Designing a minibinder against a chagasin domain protein

The target is a proteinase inhibitor I42 chagasin domain-containing protein from Desulfovibrionaceae.

Target sequence: MSSGCSSLNPFADSIAEYDMDGKHEISLGLMPGEQLAFEMRNPGSGGYQFDGVSFDPELVSLDKFKIIKADSGLMGDFGRWRFEFTTVGLGAAPVIINIKRPGDDTRDAYKVINMDITKDGPPFFKW

Starting binder: QTIIITYSDDYKELVDAILKMLKGYKKKNKGIGALLFPFYDDDDDDDDDDIPFFTFYIDENGNLVATLNANQLDGYDEPIIIIFKKQ

The predicted pose of the binder on its target:
Amino acid sequence: MSSGCSSLNPFADSIAEYDMDGKHEISLGLMPGEQLAFEMRNPGSGGYQFDGVSFDPELVSLDKFKIIKADSGLMGDFGRWRFEFTTVGLGAAPVIINIKRPGDDTRDAYKVINMDITKDGPPFFKW
Amino acid sequence: QTIIITYSDDYKELVDAILKMLKGYKKKNKGIGALLFPFYDDDDDDDDDDIPFFTFYIDENGNLVATLNANQLDGYDEPIIIIFKKQ
């Protein structure tokens, strides 16, 4: 069965861009084969470091993680993080960007992306 | 490329550390983390840095699977998959 999912989403070659600044949690209705990019401020001003991405590999693929360098000369600017995903299965689960201060045992959820992936795509009121 | 490692004591400490890390990611998911290489060594520093990472998950047989996402470095067309099978 070659590429049934790509025929279901004729725009699967374009990447949907999301800016997570000012947002802790979002919810998206998606179809399999969608490419997504989430960009967010590096939380380094609070002493936090990246501590992994939690996701269900039956539903989504983490394709890329980029660190976007800060503009030179800007005080307090630690740059940005960019994560690229492809939806690969049906179901609902969160994707969580985790952060942690060095030496701290406590892991925090920095950004939460609730993905609901269906054959029909985003319904009018999926949740 | 798929590499199968049947492990015993030689890899047990590594696998146990990764499994502990996966259990620490909020028990709501099946638990996939990205392990970053510790440096941003890109001599073309005018561009964004693509970060190499491993994706970890537990397969249906209870094996730890690690995928190196080398295809995101543009130098590789095929991901490297390592399956740690418990002896």

All structures and binding outcomes here are computed, and none has been tested by experiment.

1. What does Ile51→Leu do to the starting binder, our first baseline? Ile51, in a loop, touches target Phe65 and Ile67 and forms a backbone hydrogen bond with the former. Computed binding drops sharply, and no reliable pose emerges. The contacts do not explain why such a similar hydrophobic side chain costs so much.

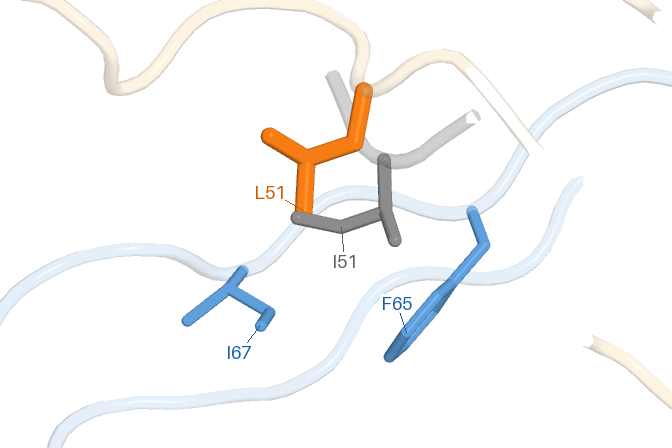
Ile51→Leu beside target Phe65 and Ile67, with the old side chain gray, the new one orange and target residues blue. Throughout, dashed lines are the polar contacts of just the one model drawn; the text counts only contacts that most of the models share.

2. How does Met21→Val + Leu36→Ala + Asp49→Tyr fare? Met21, in helix 1, has no stable target contact; Leu36, in strand 2, touches target Phe50 and Phe65; loop residue Asp49 bonds to the backbone of target Ile67 and forms a salt bridge with target Lys69. Predicted affinity is higher, making this the baseline. In a shifted pose, Val21 reaches target Arg107, Ala36 pairs backbones with target Val53, and Tyr49 keeps its backbone bond while lying against target Ile67 and Lys69. Binder Tyr25 gains contacts with target Phe55 and Pro94. Small alanine may let the strands approach, though no edit is isolated.

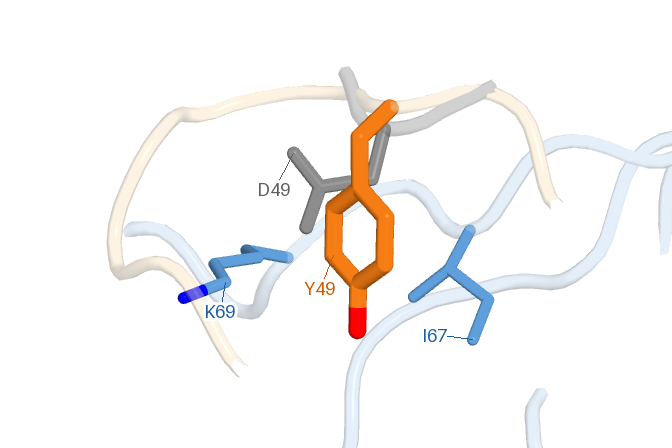
Asp49→Tyr beside target Ile67 and Lys69.

3. What follows from Leu35→Gln + Phe53→Ile + Thr55→Asn? Leu35, in strand 2, touches target Gly52; in strand 3, Phe53 covers target Leu62 through Phe65 and Thr55 meets target Phe55. Computed binding falls steeply, leaving no trustworthy pose. Losing nonpolar surface at three sites is a plausible cause.

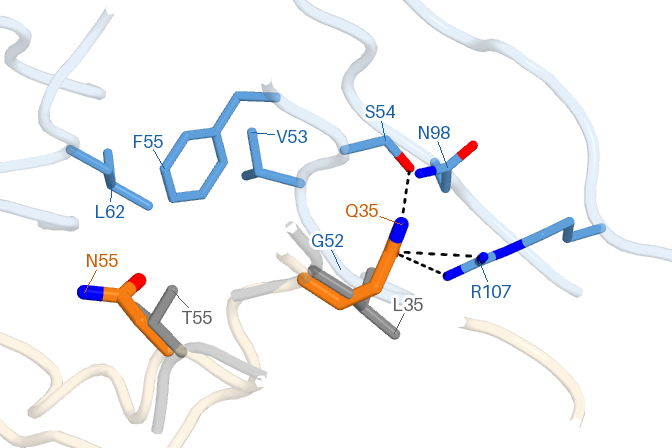
Leu35→Gln + Thr55→Asn near target Gly52, Val53 and Phe55.

4. What about Ala34→Phe + Phe37→Leu, both in strand 2? Ala34 pairs backbones with target Phe55 and touches it and Pro57, while Phe37 rests on target Asp51 and Gly52. Predicted affinity is lower. Phe34 keeps alanine's contacts but Leu37 loses touch, suggesting that a flat ring suits the surface by the target's glycine.

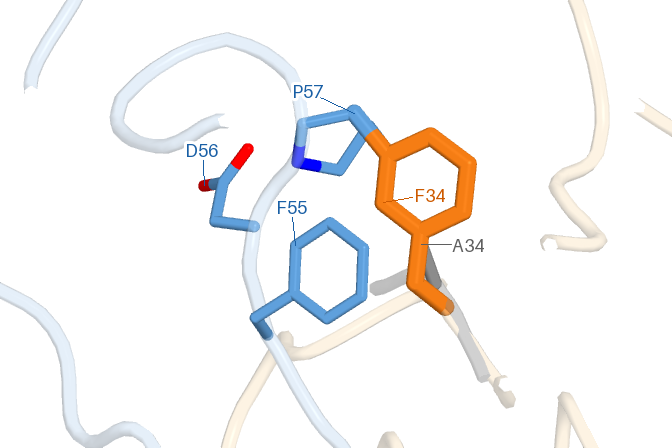
Ala34→Phe beside target Phe55, Asp56 and Pro57.

5. How does strand 2 respond to Ala36→Trp + Pro38→Lys? Ala36 pairs backbones with target Val53, and Pro38 touches target Phe50. Computed binding goes down. Trp36 reaches target Phe50 and Phe65 but loses the backbone bond, Lys38 finds no lasting partner, and the pose shifts. The large ring may wedge the strands apart.

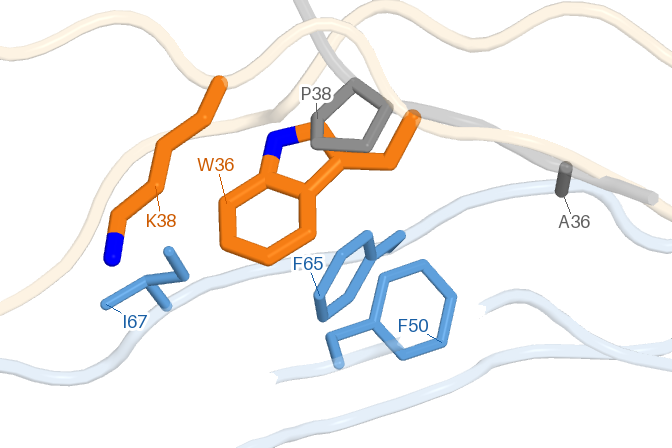
Ala36→Trp + Pro38→Lys near target Phe50, Phe65 and Ile67, with the old binder overlaid on the new pose.

6. What happens with Ala36→Leu + Ile51→Phe? These residues hold backbone bonds to target Val53 and Phe65, respectively. Predicted affinity is much lower, with no dependable pose. Restoring leucine may undo the close strand pairing, but position 51 has also proved sensitive.

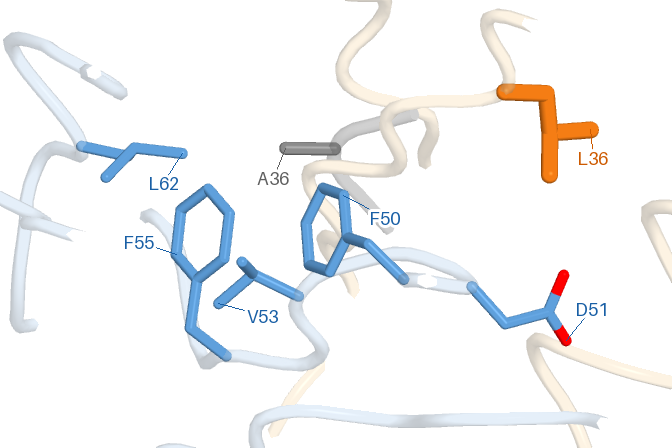
Ala36→Leu near target Phe50, Val53 and Phe55, with the variant overlaid on the earlier pose.

7. Where does Ala34→Met + Phe37→Gln lead? In the baseline, these strand residues meet target Phe55 and Pro57, and Asp51 and Gly52, respectively. Computed binding declines. Neither replacement holds a contact, and the binder shifts. Its Lys30 gains bonds to target Phe55 and Glu58, apparently too little to make up for the loss.

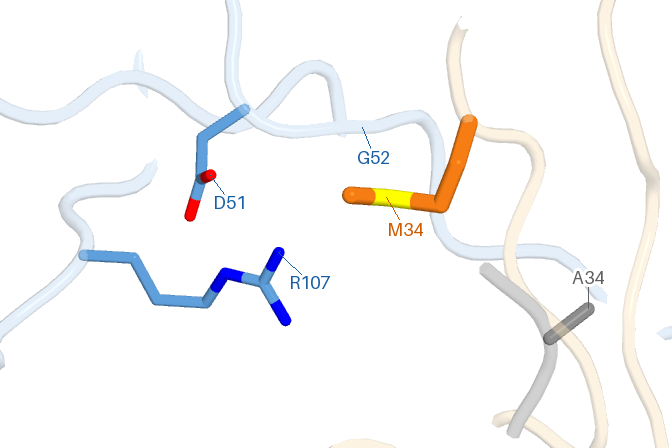
Ala34→Met with target Asp51, Gly52 and Arg107, the old binder overlaid on the new pose.

8. What is the effect of Ile32→Lys + Leu35→Arg + Asp50→Tyr? Loop residue Ile32 touches target Pro57, Leu35 lies on target Gly52, and loop residue Asp50 forms a salt bridge with target Lys64. Predicted affinity plunges, and the binder cannot be placed with confidence. Charging a packing site or removing the salt bridge could be responsible.

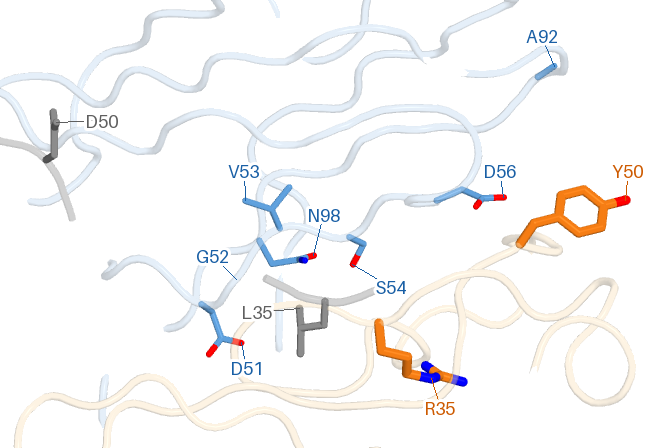
Leu35→Arg + Asp50→Tyr, with target Asp51, Gly52 and Val53 among the residues drawn.

9. What comes of Asn29→Tyr + Asp44→Tyr? Asn29, in helix 1, touches target Pro94, and loop residue Asp44 grazes target Lys69. Computed binding is essentially unchanged, so the baseline stays. Tyr29 adds target Ile96, but binder Tyr25 stops packing against Pro94, perhaps an even trade. Tyr44 has no stable contact.

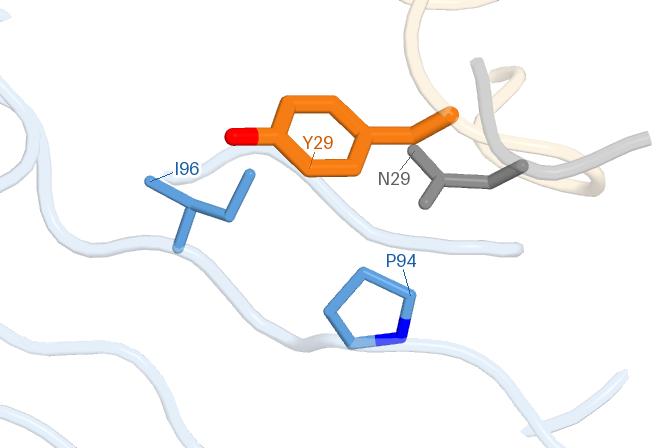
Asn29→Tyr beside target Pro94 and Ile96.

10. How does Ala36→Val fare alone? The alanine pairs backbones with target Val53. Predicted affinity is lower. Val36 touches target Phe55 and Leu62 but gives up that hydrogen bond, which suggests that close strand pairing matters more here than extra hydrophobic contact.

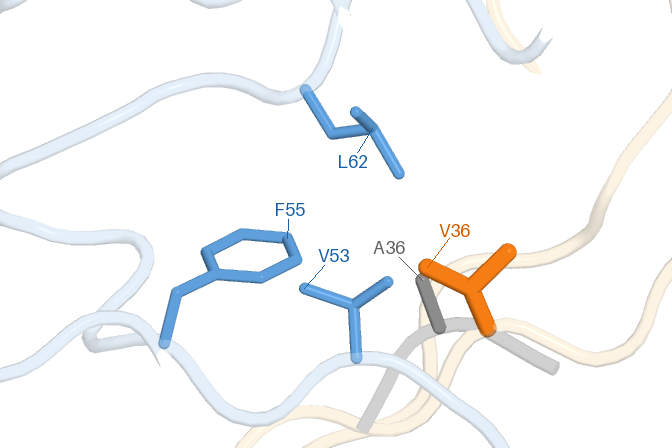
Ala36→Val beside target Val53, Phe55 and Leu62.

11. What does Asp43→Gln + Phe53→Val do? Loop residue Asp43 brushes target Lys69, while Phe53 spans target Leu62 through Phe65. Computed binding goes down. Gln43 has no lasting contact, and binder Val53 retains only target Phe65, probably being too short to cover the patch.

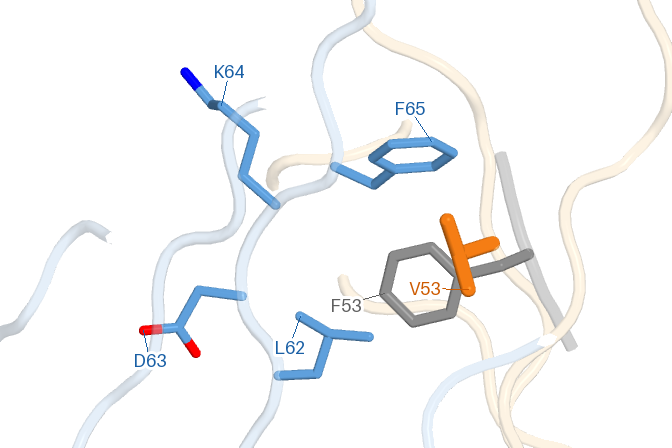
Phe53→Val beside target Leu62, Asp63, Lys64 and Phe65.

12. And Ala34→Ile + Asp44→Glu? Ala34 lies against target Phe55 and Pro57, and Asp44 only skims target Lys69. Predicted affinity falls. Glu44 is just as marginal, while Ile34 loses its packing and backbone bond as the pose shifts. Branching next to the backbone may hinder pairing here.

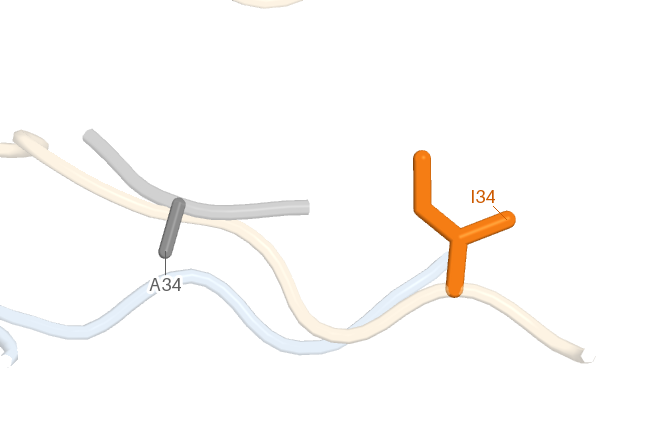
Ala34→Ile, with the old binder overlaid on the new pose and no target residue near enough to draw.

13. What does Phe53→Val do by itself? The strand 3 ring covers target Leu62 through Phe65. Computed binding is weaker. Valine reaches target Leu62 and Phe65 but not Asp63 or Lys64, and binder Tyr49 stops packing against target Ile67. This edit alone carries a cost, likely from reduced coverage.

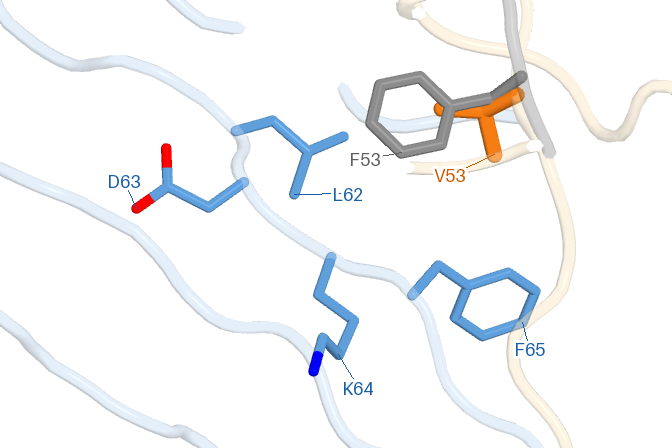
Phe53→Val alone, with target Leu62, Asp63, Lys64 and Phe65.

14. What happens with Ile32→Asn + Gly33→Trp + Thr55→Trp? Ile32 touches target Pro57, its loop neighbor Gly33 grazes target Phe55 and Pro57, and Thr55 meets target Phe55. Predicted affinity is far lower, and no convincing pose remains. Two tryptophans may overcrowd this area.

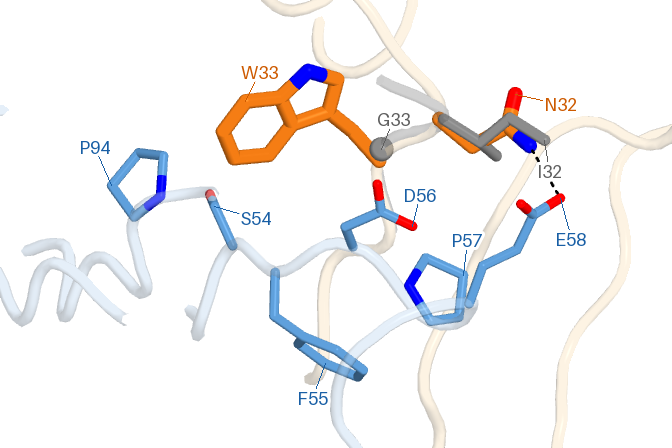
Ile32→Asn + Gly33→Trp near target Phe55, Pro57 and Glu58.

15. How about Leu35→Ile + Phe37→Ala + Ile51→Trp? Leu35 and Phe37 together cover target Asp51 and Gly52, and Ile51 sits on target Phe65 and Ile67. Computed binding drops heavily, without a reliable pose. Removing the ring at 37 and adding bulk at 51 are both possible causes.

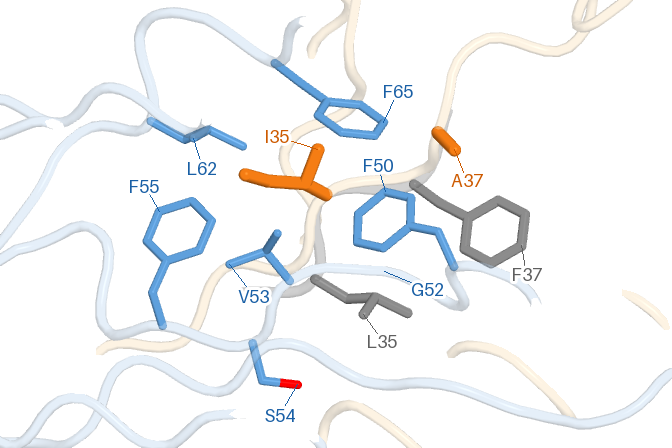
Leu35→Ile + Phe37→Ala near target Phe50, Gly52 and Val53, with the variant overlaid on the earlier pose.

16. What does Ile32→Lys do on its own? The loop isoleucine touches target Pro57. Predicted affinity is higher, and this becomes the baseline. Lys32 keeps that contact, adds target Glu58 and hydrogen-bonds through its backbone to target Asp56. A long, positive side chain probably suits this acidic loop, so trial 8's loss likely came from its other edits.

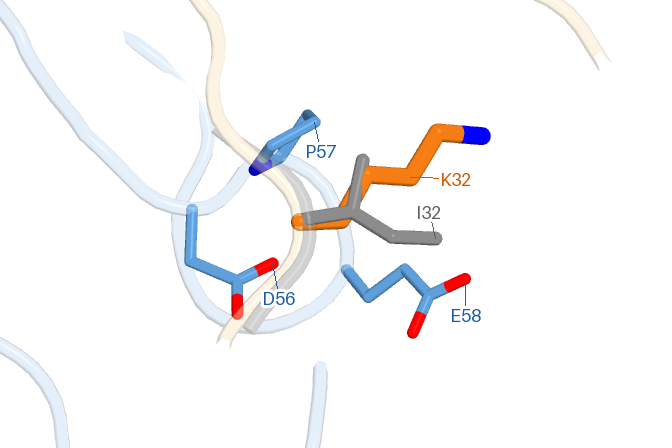
Ile32→Lys beside target Asp56, Pro57 and Glu58.

17. What follows from Gly33→Ser + Leu35→Phe? Gly33 skims target Phe55 and Pro57, while Leu35 now touches target Gly52 and Val53. Computed binding goes up, and both edits join the baseline. Ser33 remains peripheral, but Phe35 extends to target Asp51. Its broader face may explain the gain, though serine could also stiffen the loop.

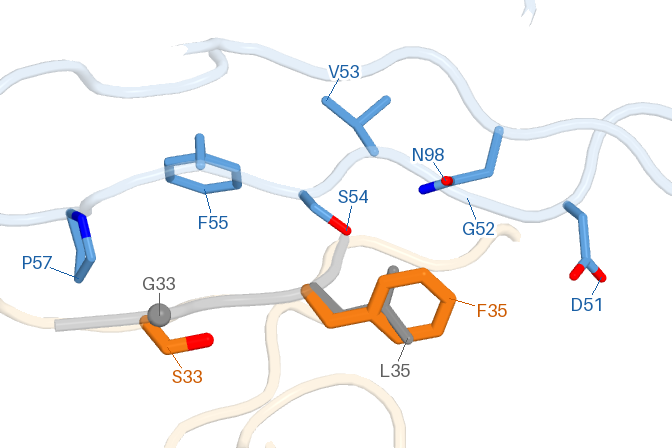
Gly33→Ser + Leu35→Phe near target Asp51, Gly52, Val53 and Pro57.

18. How does Phe37→Pro + Asp46→Met fare? Phe37 rests on target Asp51, and loop residue Asp46 brushes target Lys69. Predicted affinity falls a long way, with no credible pose. Proline removes both the aromatic ring and a backbone hydrogen donor, so it may disrupt strand 2, though its effect is not isolated.

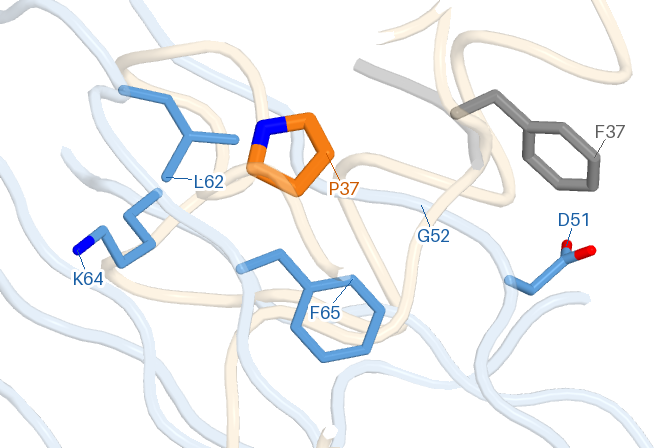
Phe37→Pro near target Asp51 and Gly52, with the variant overlaid on the earlier pose.

19. What comes of Ser8→Lys + Ile51→Met, both in loops? Ser8 has no stable target contact; Ile51 touches target Phe65 and Ile67. Computed binding rises, giving a new baseline. Lys8 also makes no lasting contact, and Met51 keeps isoleucine's partners and backbone bond. Flexible methionine may fit better, but the contacts do not show which edit helps.

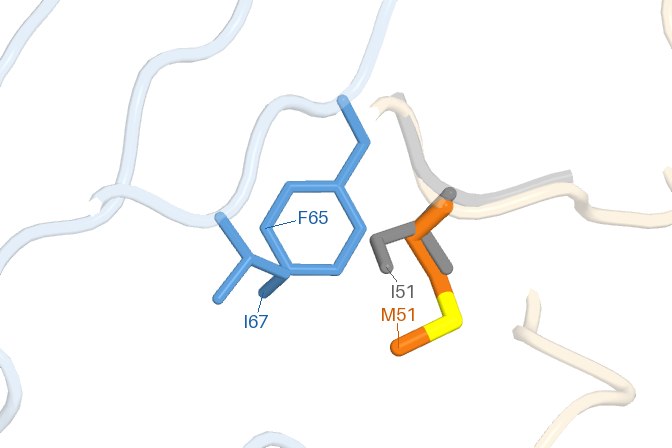
Ile51→Met beside target Phe65 and Ile67.

The best design carries the edits of trials 2, 16, 17 and 19, with a confidently modelled interface and much higher predicted affinity than the starting binder.

Final binder: QTIIITYKDDYKELVDAILKVLKGYKKKNKGKSAFAFPFYDDDDDDDDYDMPFFTFYIDENGNLVATLNANQLDGYDEPIIIIFKKQ

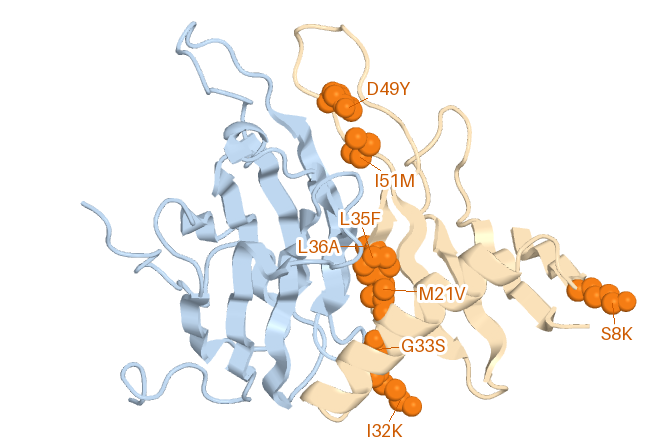
The final complex, with the target pale blue, the binder pale orange and side chains that differ from the start as orange spheres.

For this target, the predictions favor backbone pairing along two stretches: binder positions 34 and 36 with target Phe55 and Val53, and binder 49 and 51 with target Ile67 and Phe65. Small alanines suit 34 and 36, aromatic rings suit 35, 37 and 53, and methionine or isoleucine suits 51. Lysine at 32 complements the target's acidic loop. The model also retains binder Tyr25 against target Phe55 and Pro94, Tyr49 along target Ile67 and Lys69, and Asp50 in salt bridges with target Lys64 and Lys66.

The predictions disfavor enlarging binder position 36, shrinking 53 and placing leucine at 51. On evidence from combined edits only, they also argue against bulk at 34, glutamine or arginine at 35, losing the ring at 37, and aromatics at 51. Extra side-chain contact appears a poor exchange for a backbone hydrogen bond.